Side-chain preferences in a minibinder against a DnaA N-terminal domain-containing protein

The surface covered by the binder was largely helical, a hydrophobic patch with charged and polar side chains around its rim. It belonged to a DnaA N-terminal domain-containing protein from Chloroflexota, and the sequence used may represent just one domain of that protein. All structures and effects on binding described here were inferred by computation, not observed in experiments.

Target sequence: MEKKLPKIWNDLLLEIEDKFLKEVLSDIERVNIGNMISTDVRMTFKTNESFKLFNLSIRNENSRRVIEKLFVDTFGKDISIVVDPPNNLND

The starting minibinder, 64 residues long: SEKLVKKELKELEKENPKAAKFARRFIRKLKKRGLSKSETAAAGSFIISLYMEAVATGDEFSDN

Predicted structure:
């Protein structure tokens, strides 16, 4: 069964004005959002290029601030962002 | 501009060919998404600057 991205994620994508960031975050295969105990937002990227670019964006101070604000505005305070590289193993 | 991005890609390639390969792949995605030439060039220059910083800090680039 094919997994669809959550509606809240698609709404987040629509709010992004930065073309670079929108493209990076559009290259996501799977998003898992934590429950009340876990506030993780876990993203699995489709490609190594997007995975690397996101990690680099987090290390860049200006880009990190934009990303963190976007996620806090969408998911609330105290969220943890977790990123995974492309998963080539079959389910 | 596209000319500037091409020059920047050549400089990145001299420093790290794999990083330049990553940058070219992502810039190709932007072009497929239908961004304007100016939008693609601006995003491309930013992408290259991120990869140049990564190369300077000794990051490794793998293709899998």
């Amino acid at each position: 069964m094919e997994k669809k991205l959550p509606k809240i994620w698609n709404d987040l994508l629509l709010e992004i004005e930065d073309k670079f960031l929108k493209e990076v975050l559009s290259d996501i295969e799977r998003v898992n959002i934590g429950n009340m105990i876990s506030t993780d937002v876990r993203m699995t990227f489709k490609t190594n290029e997007s995975f690397k670019l996101f990690n680099l964006s987090i290390r860049n101070e200006n880009s990190r601030r934009v990303i963190e604000k976007l996620f806090v505005d969408t998911f609330g305070k105290d969220i943890s962002i977790v990123v995974d590289p492309p998963n080539n193993l079959n389910d | 501009s596209e000319k500037l991005v091409k020059k920047e890609l050549k400089e990145l390639e001299k420093e790290n060919p794999k990083a330049a390969k990553f940058a070219r792949r992502f810039i190709r995605k932007l072009k497929k998404r239908g961004l304007s030439k100016s939008e693609t060039a601006a995003a491309g220059s930013f992408i290259i600057s991120l990869y140049m910083e990564a190369v300077a800090t000794g990051d490794e680039f793998s293709d899998n």

The binder presented its second and third helices and the adjoining loops to the target. The target's Phe20, Leu53 and Leu56 formed the center of the patch, bordered by the acids Glu23, Asp27 and Glu49 and the bases Lys19, Lys52 and Arg59. Each step was made on the working design, meaning the best design up to that point, and compared with it.

The first step, E60L, was expected to reduce affinity sharply, and the starting design stayed in place. Glu60, in the loop after the binder's third helix, had made a backbone hydrogen bond to the target's Lys52. The leucine variant could not be placed reliably on the target, so its contacts offered no explanation.

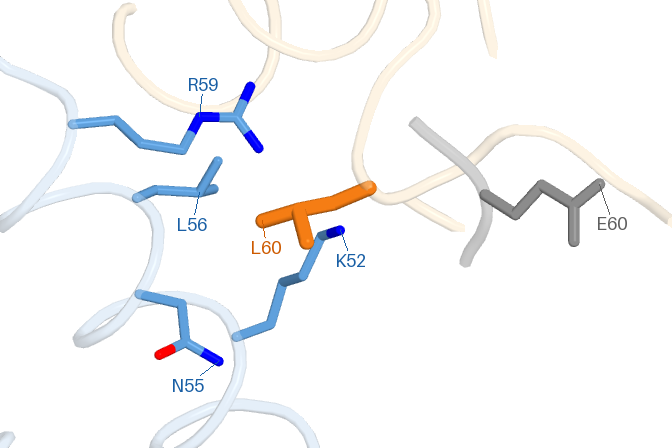
E60L is laid onto the earlier design's pose near target Lys52, Asn55, Leu56 and Arg59, with the old side chain gray, the new one orange and the target's residues blue. The close-ups each come from a single predicted structure, whose polar contacts are dashed; some don't hold up in repeat predictions, and the text doesn't count them.

Step 2 paired K29R with Y51L, and a large expected gain in affinity made this the working design. In the binder's second helix, Lys29 had formed a salt bridge with target Asp27 and a hydrogen bond to Thr47. Arginine kept these and added a salt bridge to Glu23 and a hydrogen bond to Ser50, as its broad guanidinium group allows. In the third helix, Tyr51 had rested on target Leu53 and Leu56 and hydrogen-bonded to the backbone of Glu49, whereas leucine only grazed Leu56. The arginine network was a plausible source of the gain, but neither substitution was tested alone.

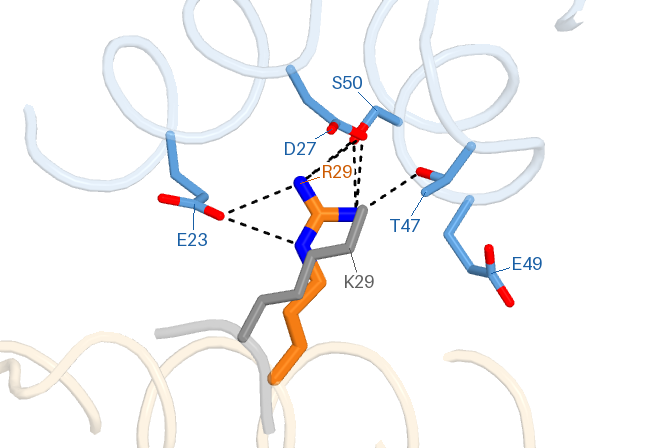
K29R is shown with target Glu23, Asp27, Thr47, Glu49 and Ser50.

F22I, in step 3, was expected to enhance affinity and was carried forward. Phe22 in the binder's second helix had lain against target Glu49, Lys52 and Leu53. Isoleucine gave up Lys52, while the binder's Ile47 and Leu51 gained packing against target Leu53. A smaller hydrophobic side chain may have let the third helix settle more closely there.

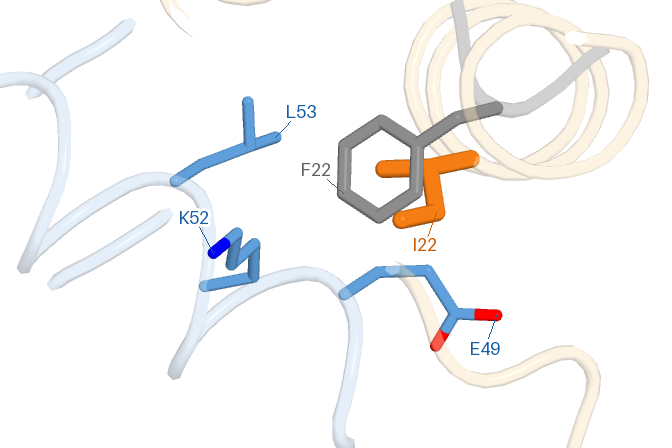
F22I is shown beside target Glu49, Lys52 and Leu53.

Step 4, E53D, left expected affinity about the same and was not kept. Glu53 in the binder's third helix had only brushed target Asn60, and the shorter aspartate made no lasting contact, so there was probably little to lose.

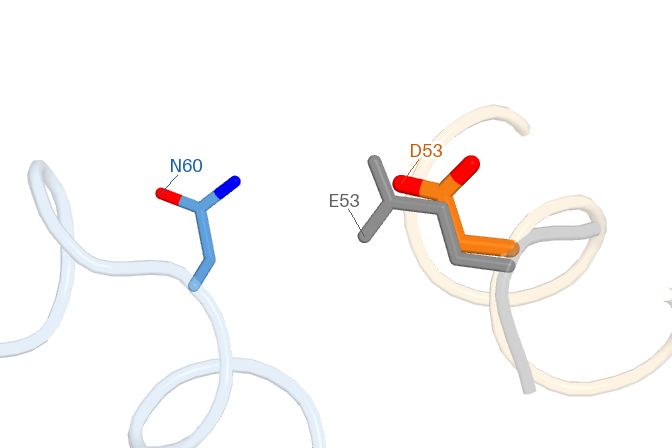
E53D is shown near target Asn60.

In step 5, I47V and L50H together were expected to reduce affinity, and both were set aside. In the binder's third helix, valine met target Phe20 and Leu53 just as isoleucine had. Leu50 had covered target Leu56, Ser57 and Asn60, while histidine lay against Phe20 and Asn60 and hydrogen-bonded to Ser63. The new bond may not have repaid the lost hydrophobic contact with Leu56, although the effects of the two substitutions could not be separated.

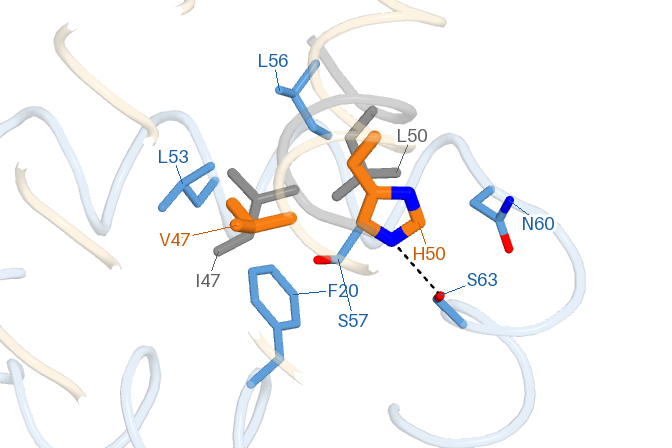
L50H and I47V are shown among target Phe20, Leu53, Leu56, Ser57, Asn60 and Ser63.

A large reduction in affinity was expected from R33Y in step 6, and the working design was unchanged. Arg33, near the end of the binder's second helix, had both leaned on target Glu23 and formed a salt bridge with it. The uncharged tyrosine met target Lys22 instead. Farther away, the binder's Asp59 and Phe61 lost their hold on target Lys52, suggesting a disturbance beyond the substituted site.

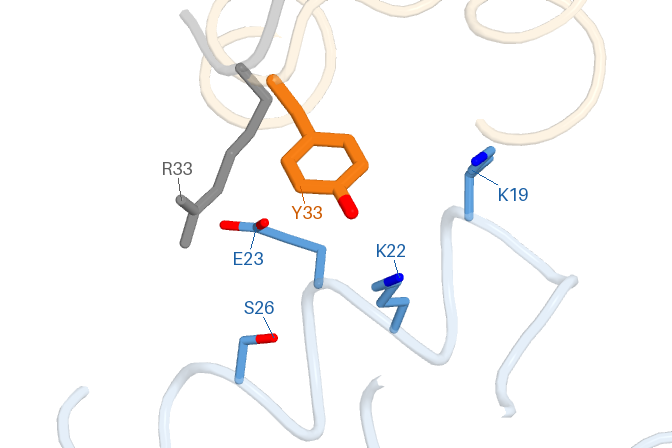
R33Y is shown with target Lys19, Lys22, Glu23 and Ser26.

Step 7 tried R33N, which was also expected to reduce affinity, though less severely, so arginine stayed. Asparagine replaced the packing and salt bridge at target Glu23 with a hydrogen bond, and the same loop contacts with target Lys52 disappeared. Keeping some link to Glu23 may have softened the loss.

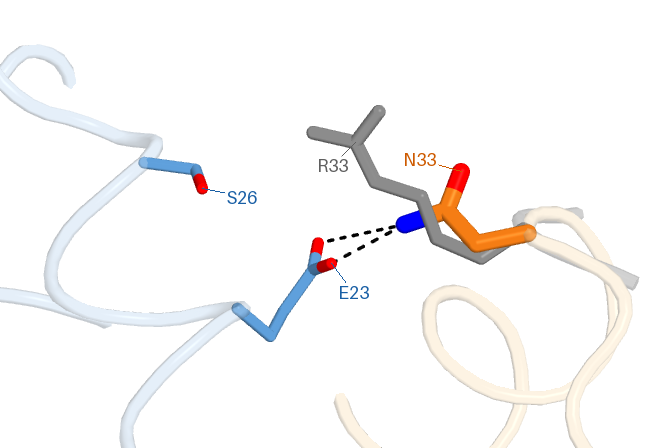
R33N is shown beside target Glu23 and Ser26.

With R29T in step 8, expected affinity fell steeply, and the substitution was dropped. Threonine still touched target Glu23, but it lacked arginine's salt bridges to Glu23 and Asp27 and its hydrogen bonds to Thr47 and Ser50. This single substitution supported the inference that length and positive charge mattered at binder position 29.

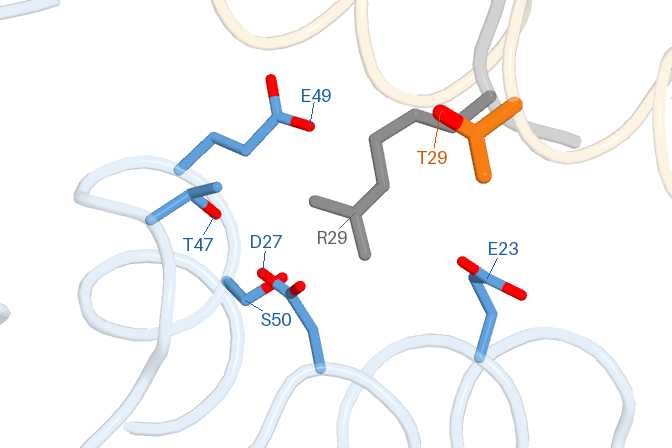
R29T is shown facing target Glu23, Asp27, Thr47, Glu49 and Ser50.

A43S, in step 9, made no appreciable difference to expected affinity and was not adopted. Alanine and serine at this third-helix position both only skimmed target Phe20, and the added hydroxyl appeared to be tolerated without finding a partner on the target.

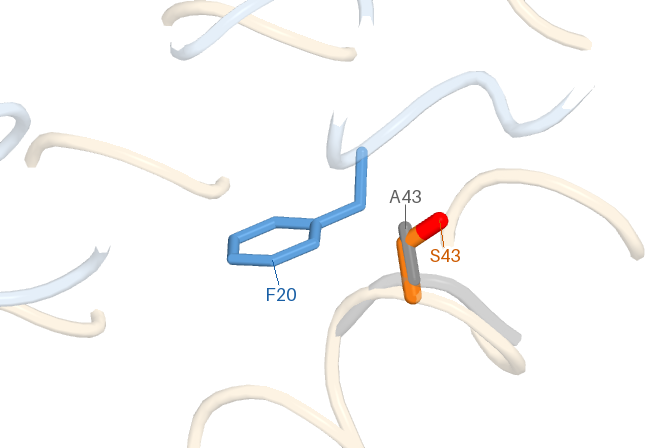
A43S is shown next to target Phe20.

Step 10 introduced L50K, which was expected to reduce affinity greatly and was discarded. Where leucine had sat against target Leu56, Ser57 and Asn60, lysine made only glancing contact with Leu56, Asn60 and Ser63. The binder's Ile22 also lost target Leu53, and its Arg29 lost target Asp27. A charged group probably suited this edge of the hydrophobic patch poorly.

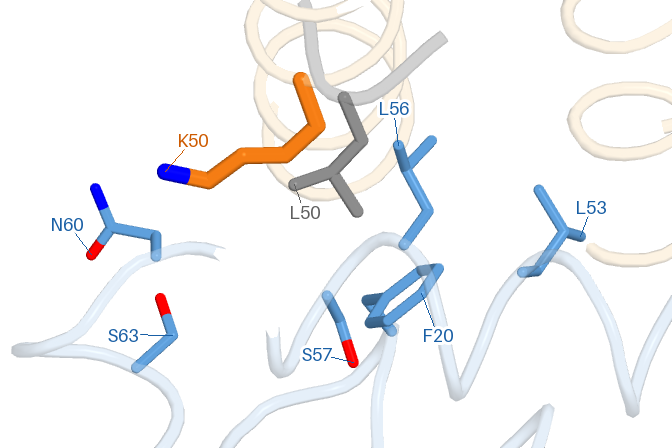
L50K is shown among target Phe20, Leu53, Leu56, Ser57, Asn60 and Ser63.

Affinity was expected to drop with F46N in step 11, so phenylalanine was retained. Phe46 in the binder's third helix had rested against target Phe20, whereas asparagine left that ring and scarcely reached Asp18. The binder's Ala43 and Leu50 picked up contact with target Phe20, but apparently not enough to compensate.

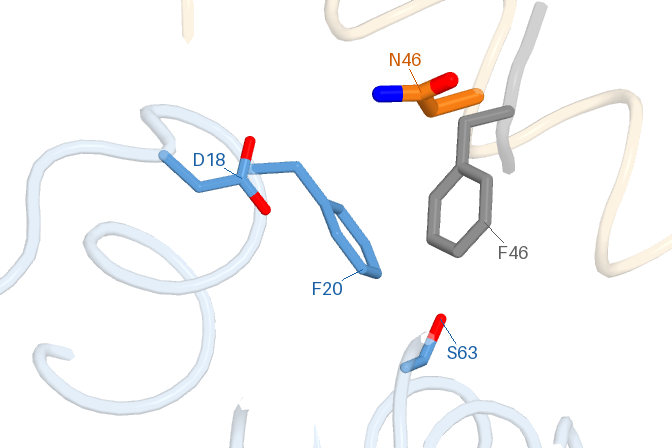
F46N is shown with target Asp18, Phe20 and Ser63.

Step 12, E60K, was expected to reduce affinity and was not kept. The binder's Glu60 by then touched target Lys52 only lightly, and lysine found no steady partner. Nearby, binder Asp59 lost its salt bridge to target Lys52, and binder Thr57 its hydrogen bond to target Arg59. Since leucine had also fared badly here, negative charge may have helped to position this loop by the target's basic rim.

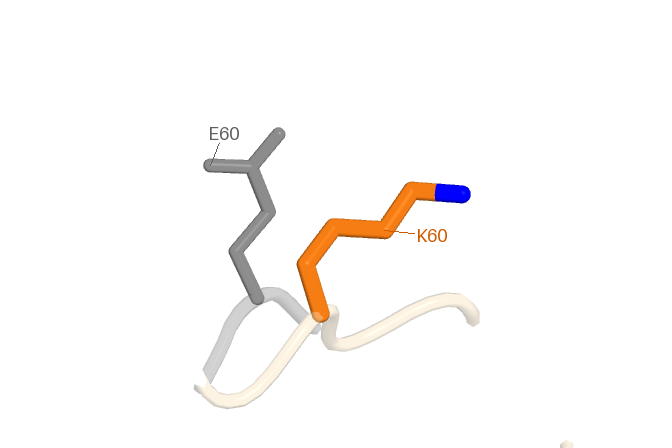
E60K is shown with no target residue close enough to be drawn.

In step 13, I47A was expected to enhance affinity, and it entered the working design. Despite its size, alanine still contacted target Phe20 and Leu53. The binder's Ala43 gained packing against target Lys19 and Phe20, and its Leu50 against Phe20, suggesting that less bulk let the third helix sit closer. Meanwhile, binder Arg33 stopped packing against target Glu23 but kept the salt bridge.

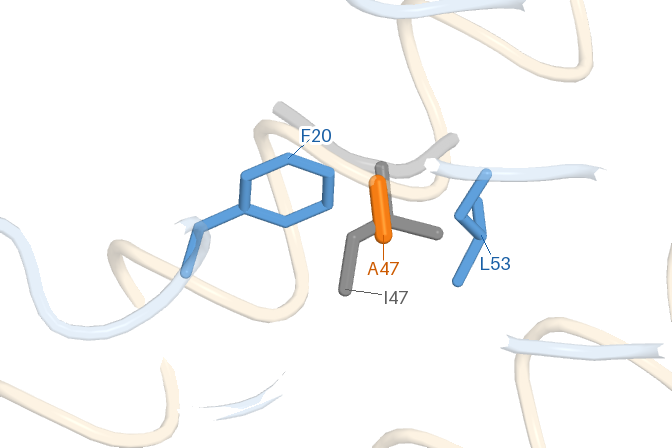
I47A is shown against target Phe20 and Leu53.

R33S, in step 14, left expected affinity essentially unchanged and was not carried forward. Serine gave up the salt bridge and hardly reached target Glu23, so that bridge was evidently dispensable in this design. Unlike tyrosine and asparagine, serine cost no contacts elsewhere, but it was also tested after I47A had entered. Either difference could have accounted for the milder result.

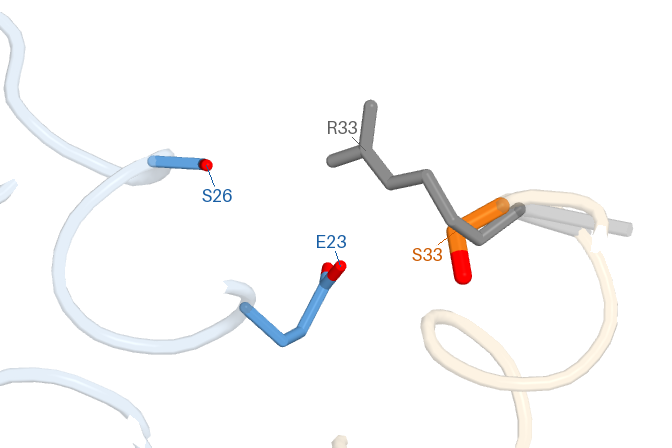
R33S is shown beside target Glu23 and Ser26.

Little change in affinity was expected from F46T in step 15, and the working design stood. Threonine preserved the contact with target Phe20 that asparagine had lost, perhaps through its methyl group. Touching that ring seemed to matter more than being aromatic, although threonine too was tested only with alanine at binder position 47.

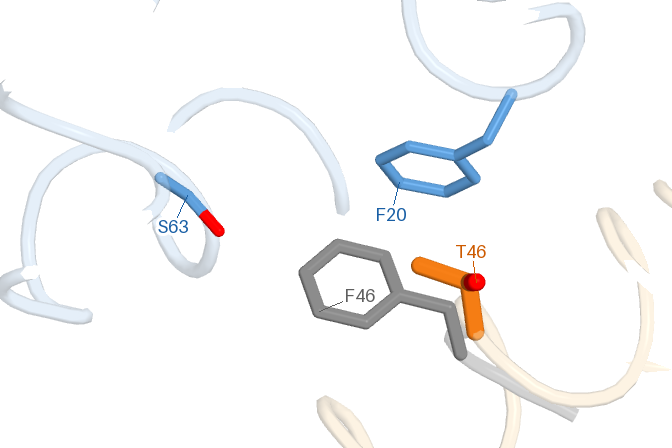
F46T is shown with target Phe20 and Ser63.

Step 16 combined R29V with A47R, a pair expected to reduce affinity drastically, and neither was kept. No dependable bound arrangement emerged, so the new contacts were unknown. Valine could not have supplied the polar network of binder Arg29, and arginine at position 47 would have brought bulk and charge against target Phe20 and Leu53. Either or both could have been responsible.

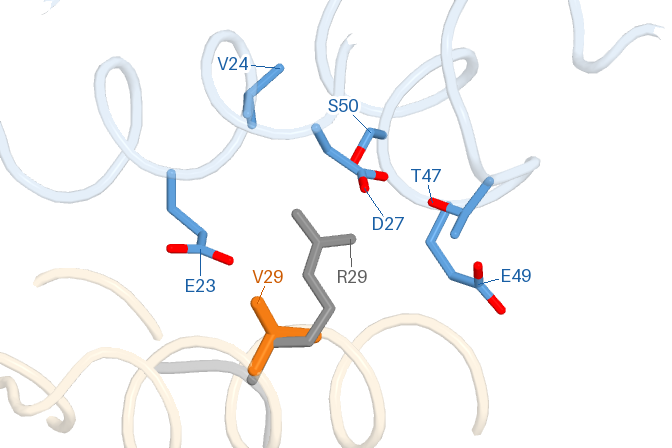
R29V is laid onto the earlier design's pose near target Glu23, Val24, Asp27, Thr47, Glu49 and Ser50.

The best design overall was the one from step 13, carrying F22I, K29R, I47A and Y51L. Its interface was predicted with confidence, and its expected affinity was far higher than that of the start.

Final sequence: SEKLVKKELKELEKENPKAAKIARRFIRRLKKRGLSKSETAAAGSFAISLLMEAVATGDEFSDN

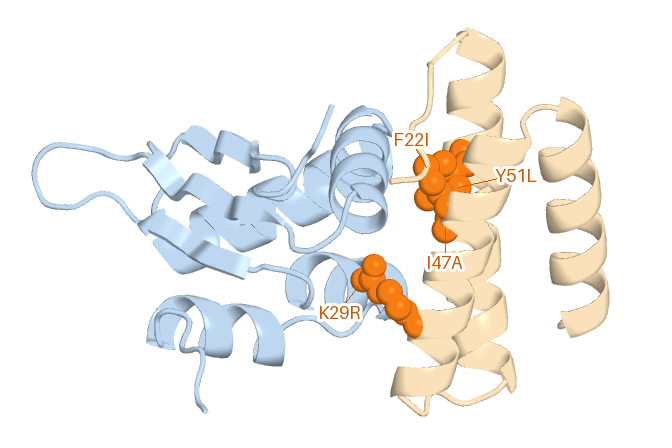
The whole final complex is shown with the target pale blue, the binder pale orange and the side chains that differ from the start as orange spheres.

Taken together, the predictions favored a binder that covered the target's Phe20, Leu53 and Leu56 with closely fitting nonpolar side chains. On the binder, isoleucine did better than phenylalanine at 22, alanine did better than isoleucine at 47, and leucine was the best residue tried at 50. Position 46 appeared to need contact with target Phe20, which phenylalanine or threonine could provide. The binder's Phe26, Leu51 and Ala54 completed this face, though their separate contributions were not tested.

At the rim, the predictions favored arginine at binder position 29, reaching the target's Glu23, Asp27, Thr47 and Ser50, and an acidic binder loop, including Glu60, near the target's Lys52 and Arg59. Binder positions 43 and 53 tolerated conservative substitutions, and position 33 accepted serine in the final background. The predictions argued against tyrosine or asparagine at 33, a short uncharged side chain at 29, asparagine at 46, positive charge at 50, and removal of the acid at 60.